Target, an S-layer family protein from Nostocales: MKQLVSQSLVGMAGATFLVCLSQPLMALVPNNVGVILNSGSTNTIGYRIYVSPKGEANYVDGNGSGKGKLPEKLTNRFFRDLKAAEPLSDLPVKPNCVKSTSFGTTTTVSLGGQQSTDISCPGNAKARRLDNDAIAIAKALKVTNVPNSKGKPLPPQNF

Starting minibinder, 64 residues: DKKEEVLKVVKSFIQNPEEYEKFRKKPEKERQEFLEEIRKVLKEGNVSQEERYMLVLMDFLISQ

Predicted complex (target, then binder):
Amino acid sequence: MKQLVSQSLVGMAGATFLVCLSQPLMALVPNNVGVILNSGSTNTIGYRIYVSPKGEANYVDGNGSGKGKLPEKLTNRFFRDLKAAEPLSDLPVKPNCVKSTSFGTTTTVSLGGQQSTDISCPGNAKARRLDNDAIAIAKALKVTNVPNSKGKPLPPQNF
Amino acid sequence: DKKEEVLKVVKSFIQNPEEYEKFRKKPEKERQEFLEEIRKVLKEGNVSQEERYMLVLMDFLISQ
Repeated sequence: MKQLVSQSLVGMAGATFLVCLSQPLMALVPNNVGVILNSGSTNTIGYRIYVSPKGEANYVDGNGSGKGKLPEKLTNRFFRDLKAAEPLSDLPVKPNCVKSTSFGTTTTVSLGGQQSTDISCPGNAKARRLDNDAIAIAKALKVTNVPNSKGKPLPPQNF
Repeated sequence: DKKEEVLKVVKSFIQNPEEYEKFRKKPEKERQEFLEEIRKVLKEGNVSQEERYMLVLMDFLISQ
């Protein structure tokens, strides 16, 4: 019976294929590691930050990549706010969140394989707290949106 | 200077967590040698932003 529904397998194979593009990074990230992802824009280079519960962080931005140690208070607040906001994908986005076509970015946070909505458009207090946490973490690591000169590669930072 | 070999291995670990679990069980010296190869590739800087994301994740995981 189930071997005779090959047309259904085409649909399932398509869904599996799309999920594979998003899952490899999620499969390796331990459940207790937080991830901050900023998309960048046409004119700015995005960034990504991995954060352990101990406050160890590795990052990539338009200036390169590196590592740092976050204050314990900020780290604990970030993980508390992540847990309180689960399921992260259900966080509301504020209506009429207007962004510049060329400079607007999105920011998401992830924990345990769950990825948030764009918290830079926070639709409730939980999303706003996470946005504030992400901004504070980026500032502590000196991570920022670096202007993109149309594909000109930026020099790497020392690790 | 074996950027392509390092990237191939890192991509394999990301796509196949079982291979990464085998790597985690290797002697610390061997794991640290691979970590240094990752950092060498990062320092030499001729990698795309997506490649940097993968390399930096792997550095983070090995360093845990």

The site combines a hydrophobic helical stretch of the target, including Pro24, Leu25 and Leu28, with strands bearing Arg48, Tyr50, Asn58 and Val60. A loop containing Val29, Pro30 and Val33 follows the helical stretch. The starting binder meets this surface mainly through helix 4, with further contacts from its Ile14, Tyr20 and Leu42. All structures and binding effects described here come from computation, not experiment.

## Design 1: R52W

R52W is predicted to diminish binding. In helix 4, the binder's Arg52 lies against target Val60. Tryptophan keeps that contact and reaches target Ser65, while binder Phe60 loses touch with target Val51. A flexible, polar side chain may suit this position better than a rigid ring.

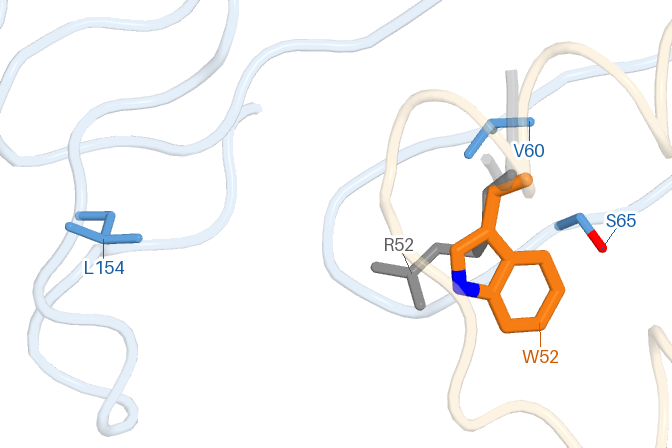
R52W beside target Val60, Ser65 and Leu154, with the old side chain in gray, the new one in orange and target residues in blue. These views use one predicted model apiece and draw its polar contacts as dashes; some don't hold up in repeat predictions, and the text doesn't count them.

## Design 2: L57V

The L57V design underperforms the starting sequence in silico. Binder Leu57 spans target Leu25, Val29 and Tyr50, whereas valine reaches only Tyr50. Binder Asp59 also loses its contact with target Phe159. The shorter side chain probably fails to bridge the target's helix and strands.

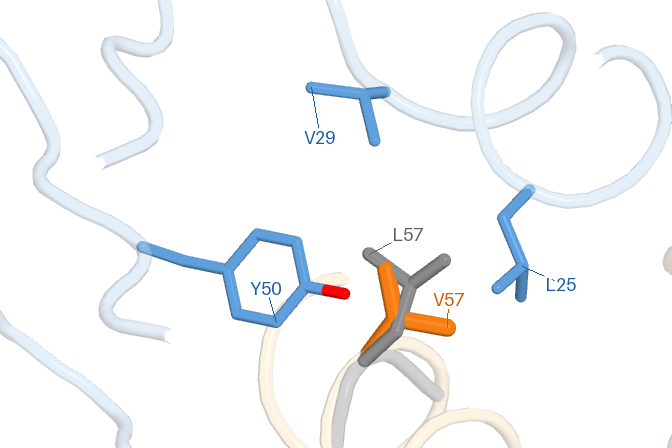
L57V with target Leu25, Val29 and Tyr50.

## Design 3: R39W and F60S

With R39W and F60S, predicted binding is far weaker. In the parent sequence, binder Arg39 sits near the like-charged target Lys67, and binder Phe60 nestles among target Val33, Tyr50, Val51, Ser52 and Asn58. The new design cannot be placed reliably on the target. Loss of the phenyl ring is a plausible cause, though the two effects cannot be separated.

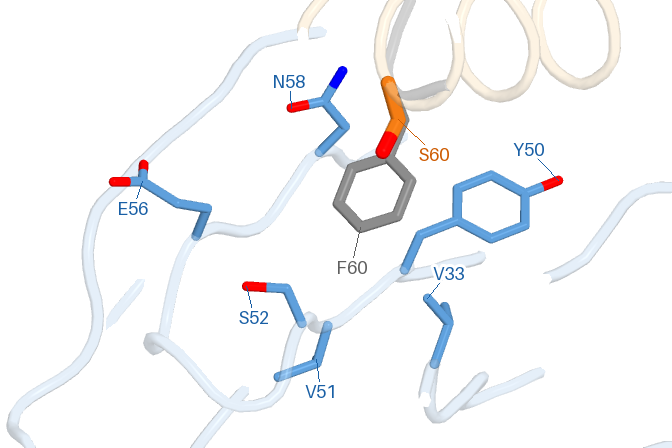
F60S, overlaid on the earlier design's pose, with target Val33, Tyr50, Val51, Ser52 and Asn58.

## Design 4: I14V and Y53E

Together, I14V and Y53E are predicted to boost binding greatly. In helix 1, valine retains the contacts that isoleucine makes with target Pro24, Leu25 and Leu28. In helix 4, tyrosine rests against target Arg48 and Val60, while glutamate keeps the Val60 contact and forms a salt bridge with Arg48. Binder Pro17 and Leu57 also gain contact with target Leu28. Charge pairing is an attractive explanation, but this design isolates neither substitution. It becomes the parent sequence.

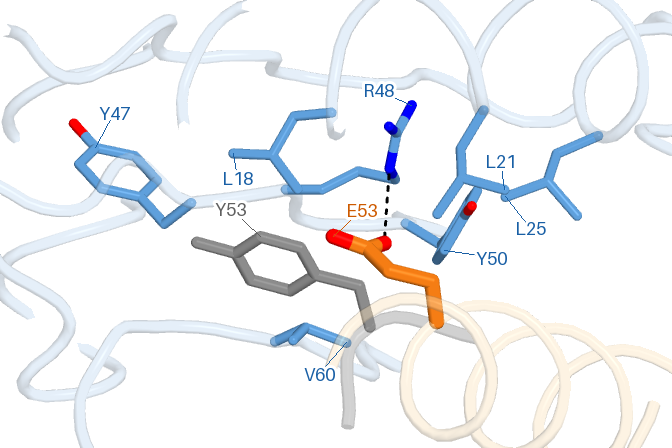
Y53E among target residues including Leu21, Leu25, Arg48, Tyr50 and Val60.

## Design 5: E53Y and F60W

Combining E53Y with F60W makes predicted binding much weaker. The restored tyrosine touches target Arg48 without a salt bridge. Tryptophan gains target Pro30 but gives up Val51 and Ser52, and the binder shifts, forming backbone hydrogen bonds to target Leu154. These apparently do not offset the lost charge pair, the bulkier ring or both.

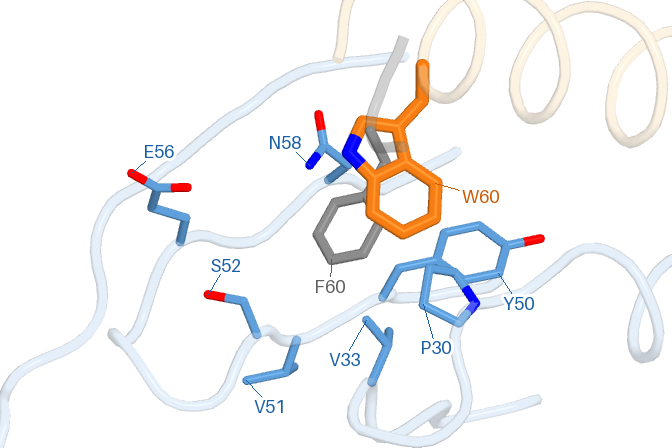
F60W with target Pro30, Val33, Tyr50, Val51, Ser52 and Asn58.

## Design 6: E50K

E50K underperforms the parent sequence in silico. Glu50, in the binder's helix 4, lies against target Leu21, while lysine finds no stable partner. The lost contact or the reversed charge may be responsible.

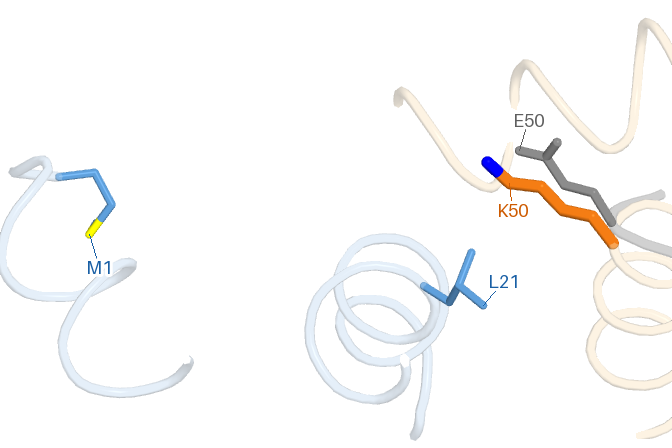
E50K near target Met1 and Leu21.

## Design 7: M58I

Predicted binding is stronger with M58I, which is carried forward. Both methionine and isoleucine only graze target Leu28, so direct contact does not explain the gain. Nearby, binder Val56 acquires a backbone hydrogen bond with target Asn58, suggesting that isoleucine subtly adjusts how helix 4 is seated.

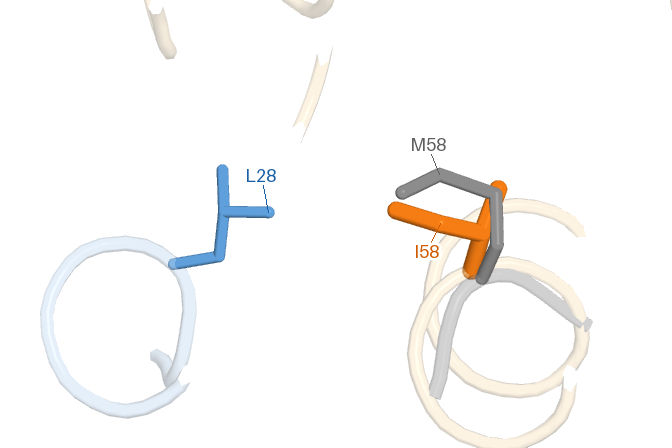
M58I beside target Leu28.

## Design 8: E44Y and L61I

The pair E44Y and L61I is predicted to diminish binding. Binder position 44, in helix 3, has no lasting contact with the target as either residue. At position 61, isoleucine meets target Pro30 and Leu28 as leucine does, but the hydrogen bond between binder Val56 and target Asn58 disappears. Branching close to the backbone might disturb helix 4 here, although E44Y could also contribute.

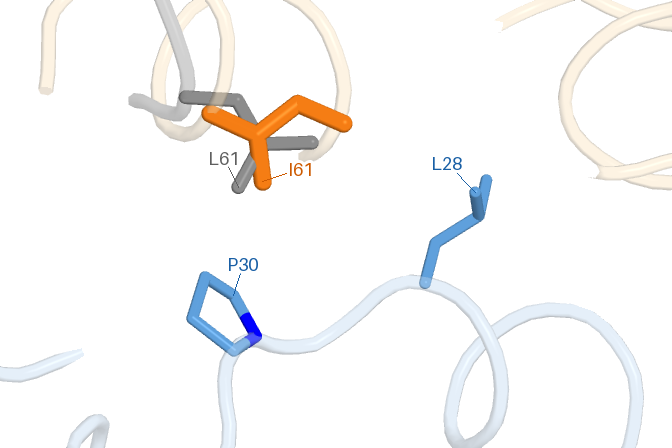
L61I with target Leu28 and Pro30.

## Design 9: Q49R

Q49R outperforms the parent sequence in silico and is retained. Binder Gln49, in helix 4, only brushes target Val60. Arginine settles against that valine and hydrogen-bonds to the backbone of target Gly46, while binder Arg52 gains a hydrogen bond to target Ser65. The longer side chain probably brings a donor within reach of the target's loop.

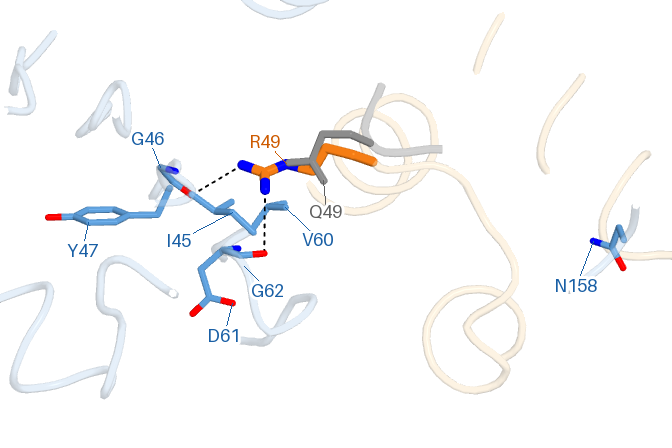
Q49R with target Ile45, Gly46, Tyr47, Val60 and Asp61.

## Design 10: V9I

V9I leaves predicted binding essentially unchanged and is not adopted. Neither side chain at this helix 1 position engages the target consistently, which fits the neutral result.

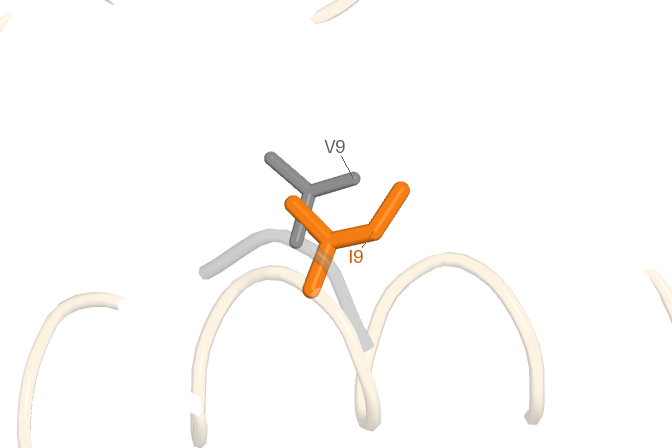
V9I, with no target residue close enough to be drawn.

## Design 11: F60M and Q64K

Predicted binding weakens with F60M and Q64K. Methionine keeps target Val33, Tyr50 and Asn58 and adds Pro30, but loses Val51 and Ser52. At the binder's C terminus, where glutamine has no steady partner, lysine touches target Pro30 and hydrogen-bonds to Asn32. Binder Asp59 gains a salt bridge with target Lys67, yet both it and binder Val56 lose their hydrogen bonds to target Asn58. The new polar contacts seem a poor trade for the original fit along the strands.

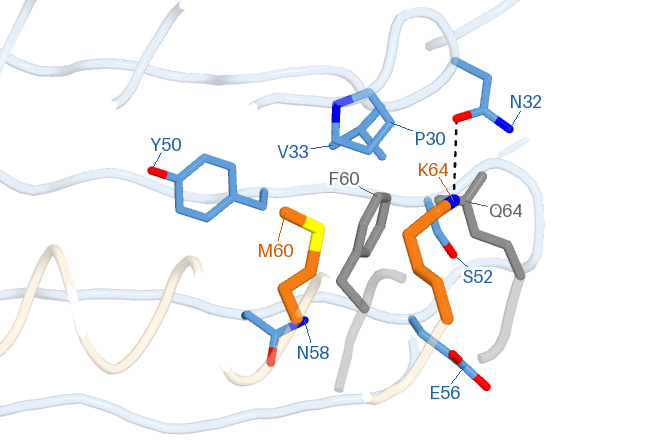
F60M and Q64K with target Pro30, Asn32, Val33, Tyr50 and Asn58.

## Design 12: L42Y

L42Y is predicted to diminish binding. In the parent sequence, Leu42 of helix 3 skims target Ser65, whereas tyrosine lies against Gln157 and Phe159 at the target's C terminus. These added contacts do not explain the decline.

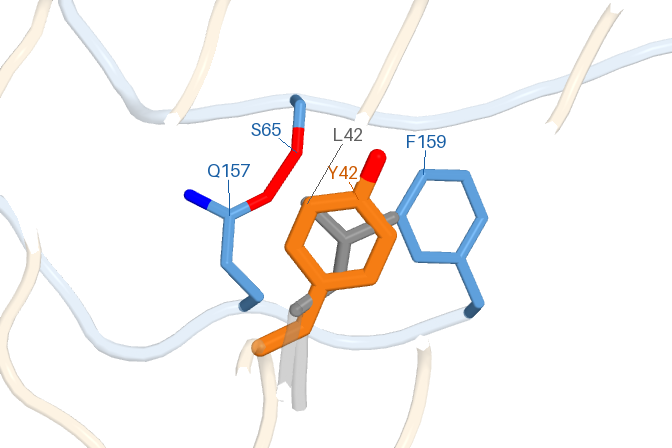
L42Y with target Ser65, Gln157 and Phe159.

## Design 13: E50L

In silico, E50L performs on a par with the parent sequence, which therefore keeps Glu50. Leucine preserves the contact with target Leu21 that lysine loses, suggesting that a negative charge is not required here.

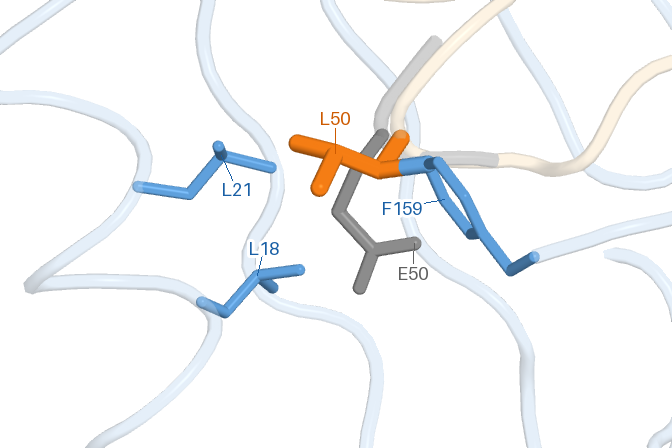
E50L near target Leu18, Leu21 and Phe159.

## Design 14: L42D and L57K

The design carrying L42D and L57K underperforms by a wide margin in silico. Aspartate turns a glancing contact with target Ser65 into a hydrogen bond. Lysine retains target Leu28 and Tyr50 but loses Leu25, and the binder moves, separating its Val14 from target Pro24 and Leu25. Placing a charge in this hydrophobic patch is probably costly, though the aspartate may share the blame.

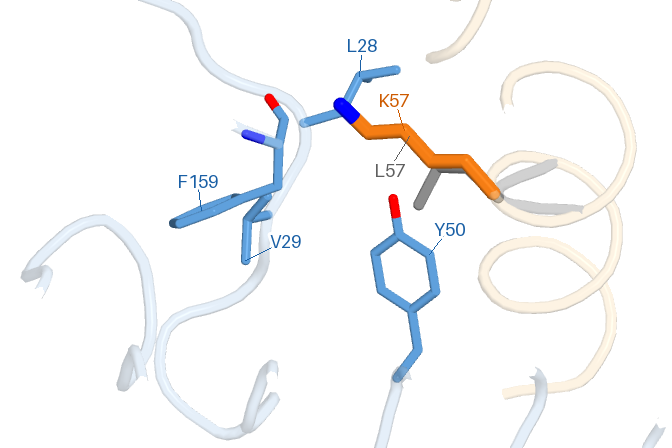
L57K, with the old binder overlaid on the new pose, beside target Leu28, Val29, Tyr50 and Phe159.

## Design 15: E50L and L61F

E50L with L61F is predicted to diminish binding sharply. Binder position 50 loses its contact with target Leu21. Phenylalanine adds target Val29 to the Leu28 and Pro30 contacts of leucine, but binder Val56 loses its hydrogen bond to target Asn58. Because E50L alone is neutral, L61F is the likely cause, perhaps because its ring is too large for helix 4 to sit as before.

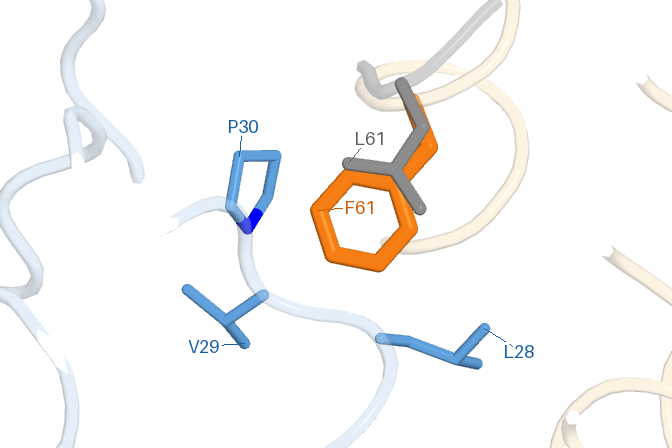
L61F with target Leu28, Val29 and Pro30.

## Design 16: R49Q and E53Y

Predicted binding is far weaker after R49Q and E53Y, which both restore starting residues. Glutamine lacks the hydrogen bond to target Gly46 and only grazes its surroundings, while tyrosine touches target Arg48 and Val60 without a salt bridge. The bond from binder Arg52 to target Ser65 also goes. The result is consistent with these polar interactions jointly securing this part of helix 4.

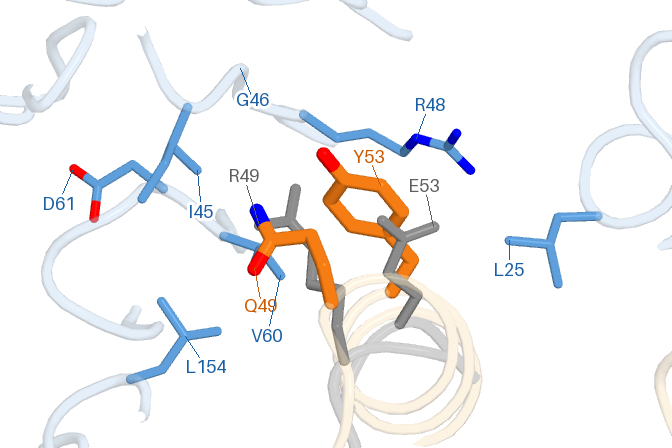
R49Q and E53Y with target Ile45, Gly46, Arg48, Val60 and Asp61.

## Design 17: E53F

E53F underperforms the parent sequence in silico. Phenylalanine contacts target Arg48 and Val60 but cannot replace the salt bridge made by glutamate. As a lone substitution, it supports the inference that Arg48 is better matched by a carboxylate than by an aromatic ring.

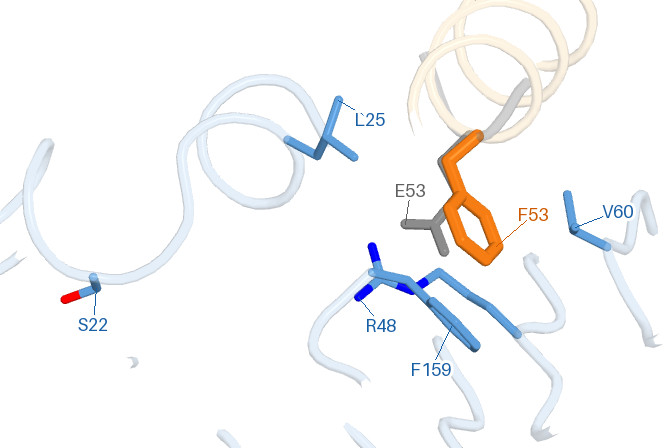
E53F with target Ser22, Leu25, Arg48 and Val60.

## Design 18: F13Y and V56K

F13Y and V56K together make predicted binding much weaker. In the parent sequence, Phe13 of helix 1 scarcely reaches target Leu28, whereas binder Val56 fits against target Tyr50, Asn58, Tyr59 and Val60. No dependable binding arrangement emerges for the new design. A long, charged lysine probably fits poorly in the valine's place, but an effect of F13Y cannot be excluded.

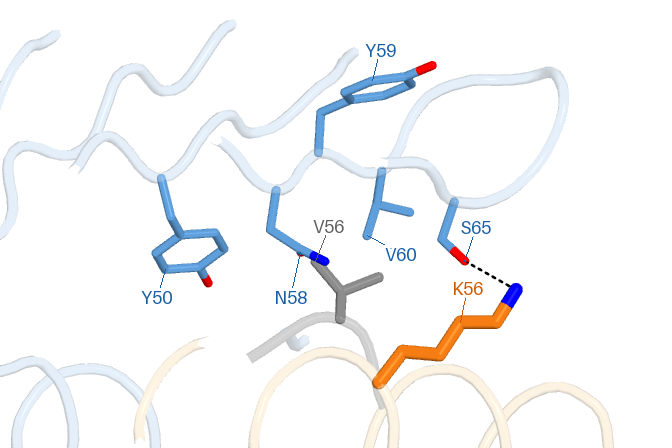
V56K with target Tyr50, Asn58, Tyr59, Val60 and Ser65.

## Final design

The best design is design 9, which carries I14V, Q49R, Y53E and M58I. Its interface is modelled with confidence, and its predicted binding is far stronger than that of the starting sequence.

Final sequence: DKKEEVLKVVKSFVQNPEEYEKFRKKPEKERQEFLEEIRKVLKEGNVSREEREMLVLIDFLISQ

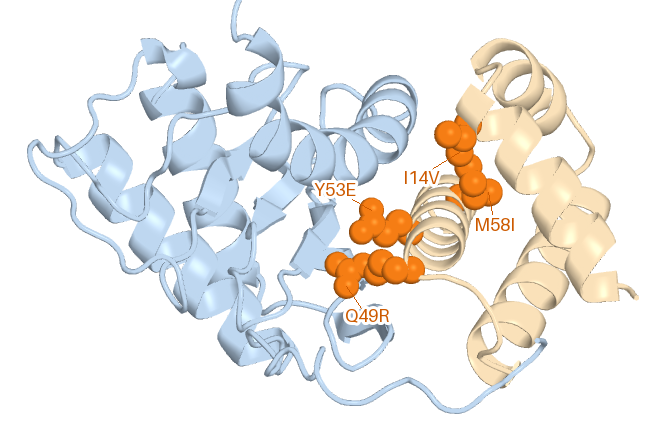
The final complex, with the target in pale blue, the binder in pale orange and side chains that differ from the start as orange spheres.

The predictions favor a binder helix with a closely fitted hydrophobic face. Its Val56 sits on the target's strands, its Leu57 links target Tyr50 to Leu25 and Leu28, its Phe60 lies among target Val33, Tyr50 and Asn58, and its Leu61 covers target Leu28 and Pro30. Binder Val14, Pro17, Tyr20 and Met54 extend the coverage of the target's helical stretch, and binder Ile58 appears to help indirectly.

Around this face, the predictions favor specific polar partners: glutamate at binder position 53 for target Arg48, arginine at 49 for the backbone of target Gly46, and arginine at 52 for target Ser65. Hydrogen bonds from binder Val56 and Asp59 to target Asn58 also appear worth preserving. Binder position 50 accepts glutamate or leucine, and position 9 valine or isoleucine.

Single substitutions in the binder argue against valine at 57, lysine at 50, and aromatic rings at 42, 52 or 53. Paired substitutions argue, less directly, against lysine at 56 or 57 and against replacing Phe60 or Leu61. On this target, matched size and charge are predicted to serve better than extra contact from larger side chains.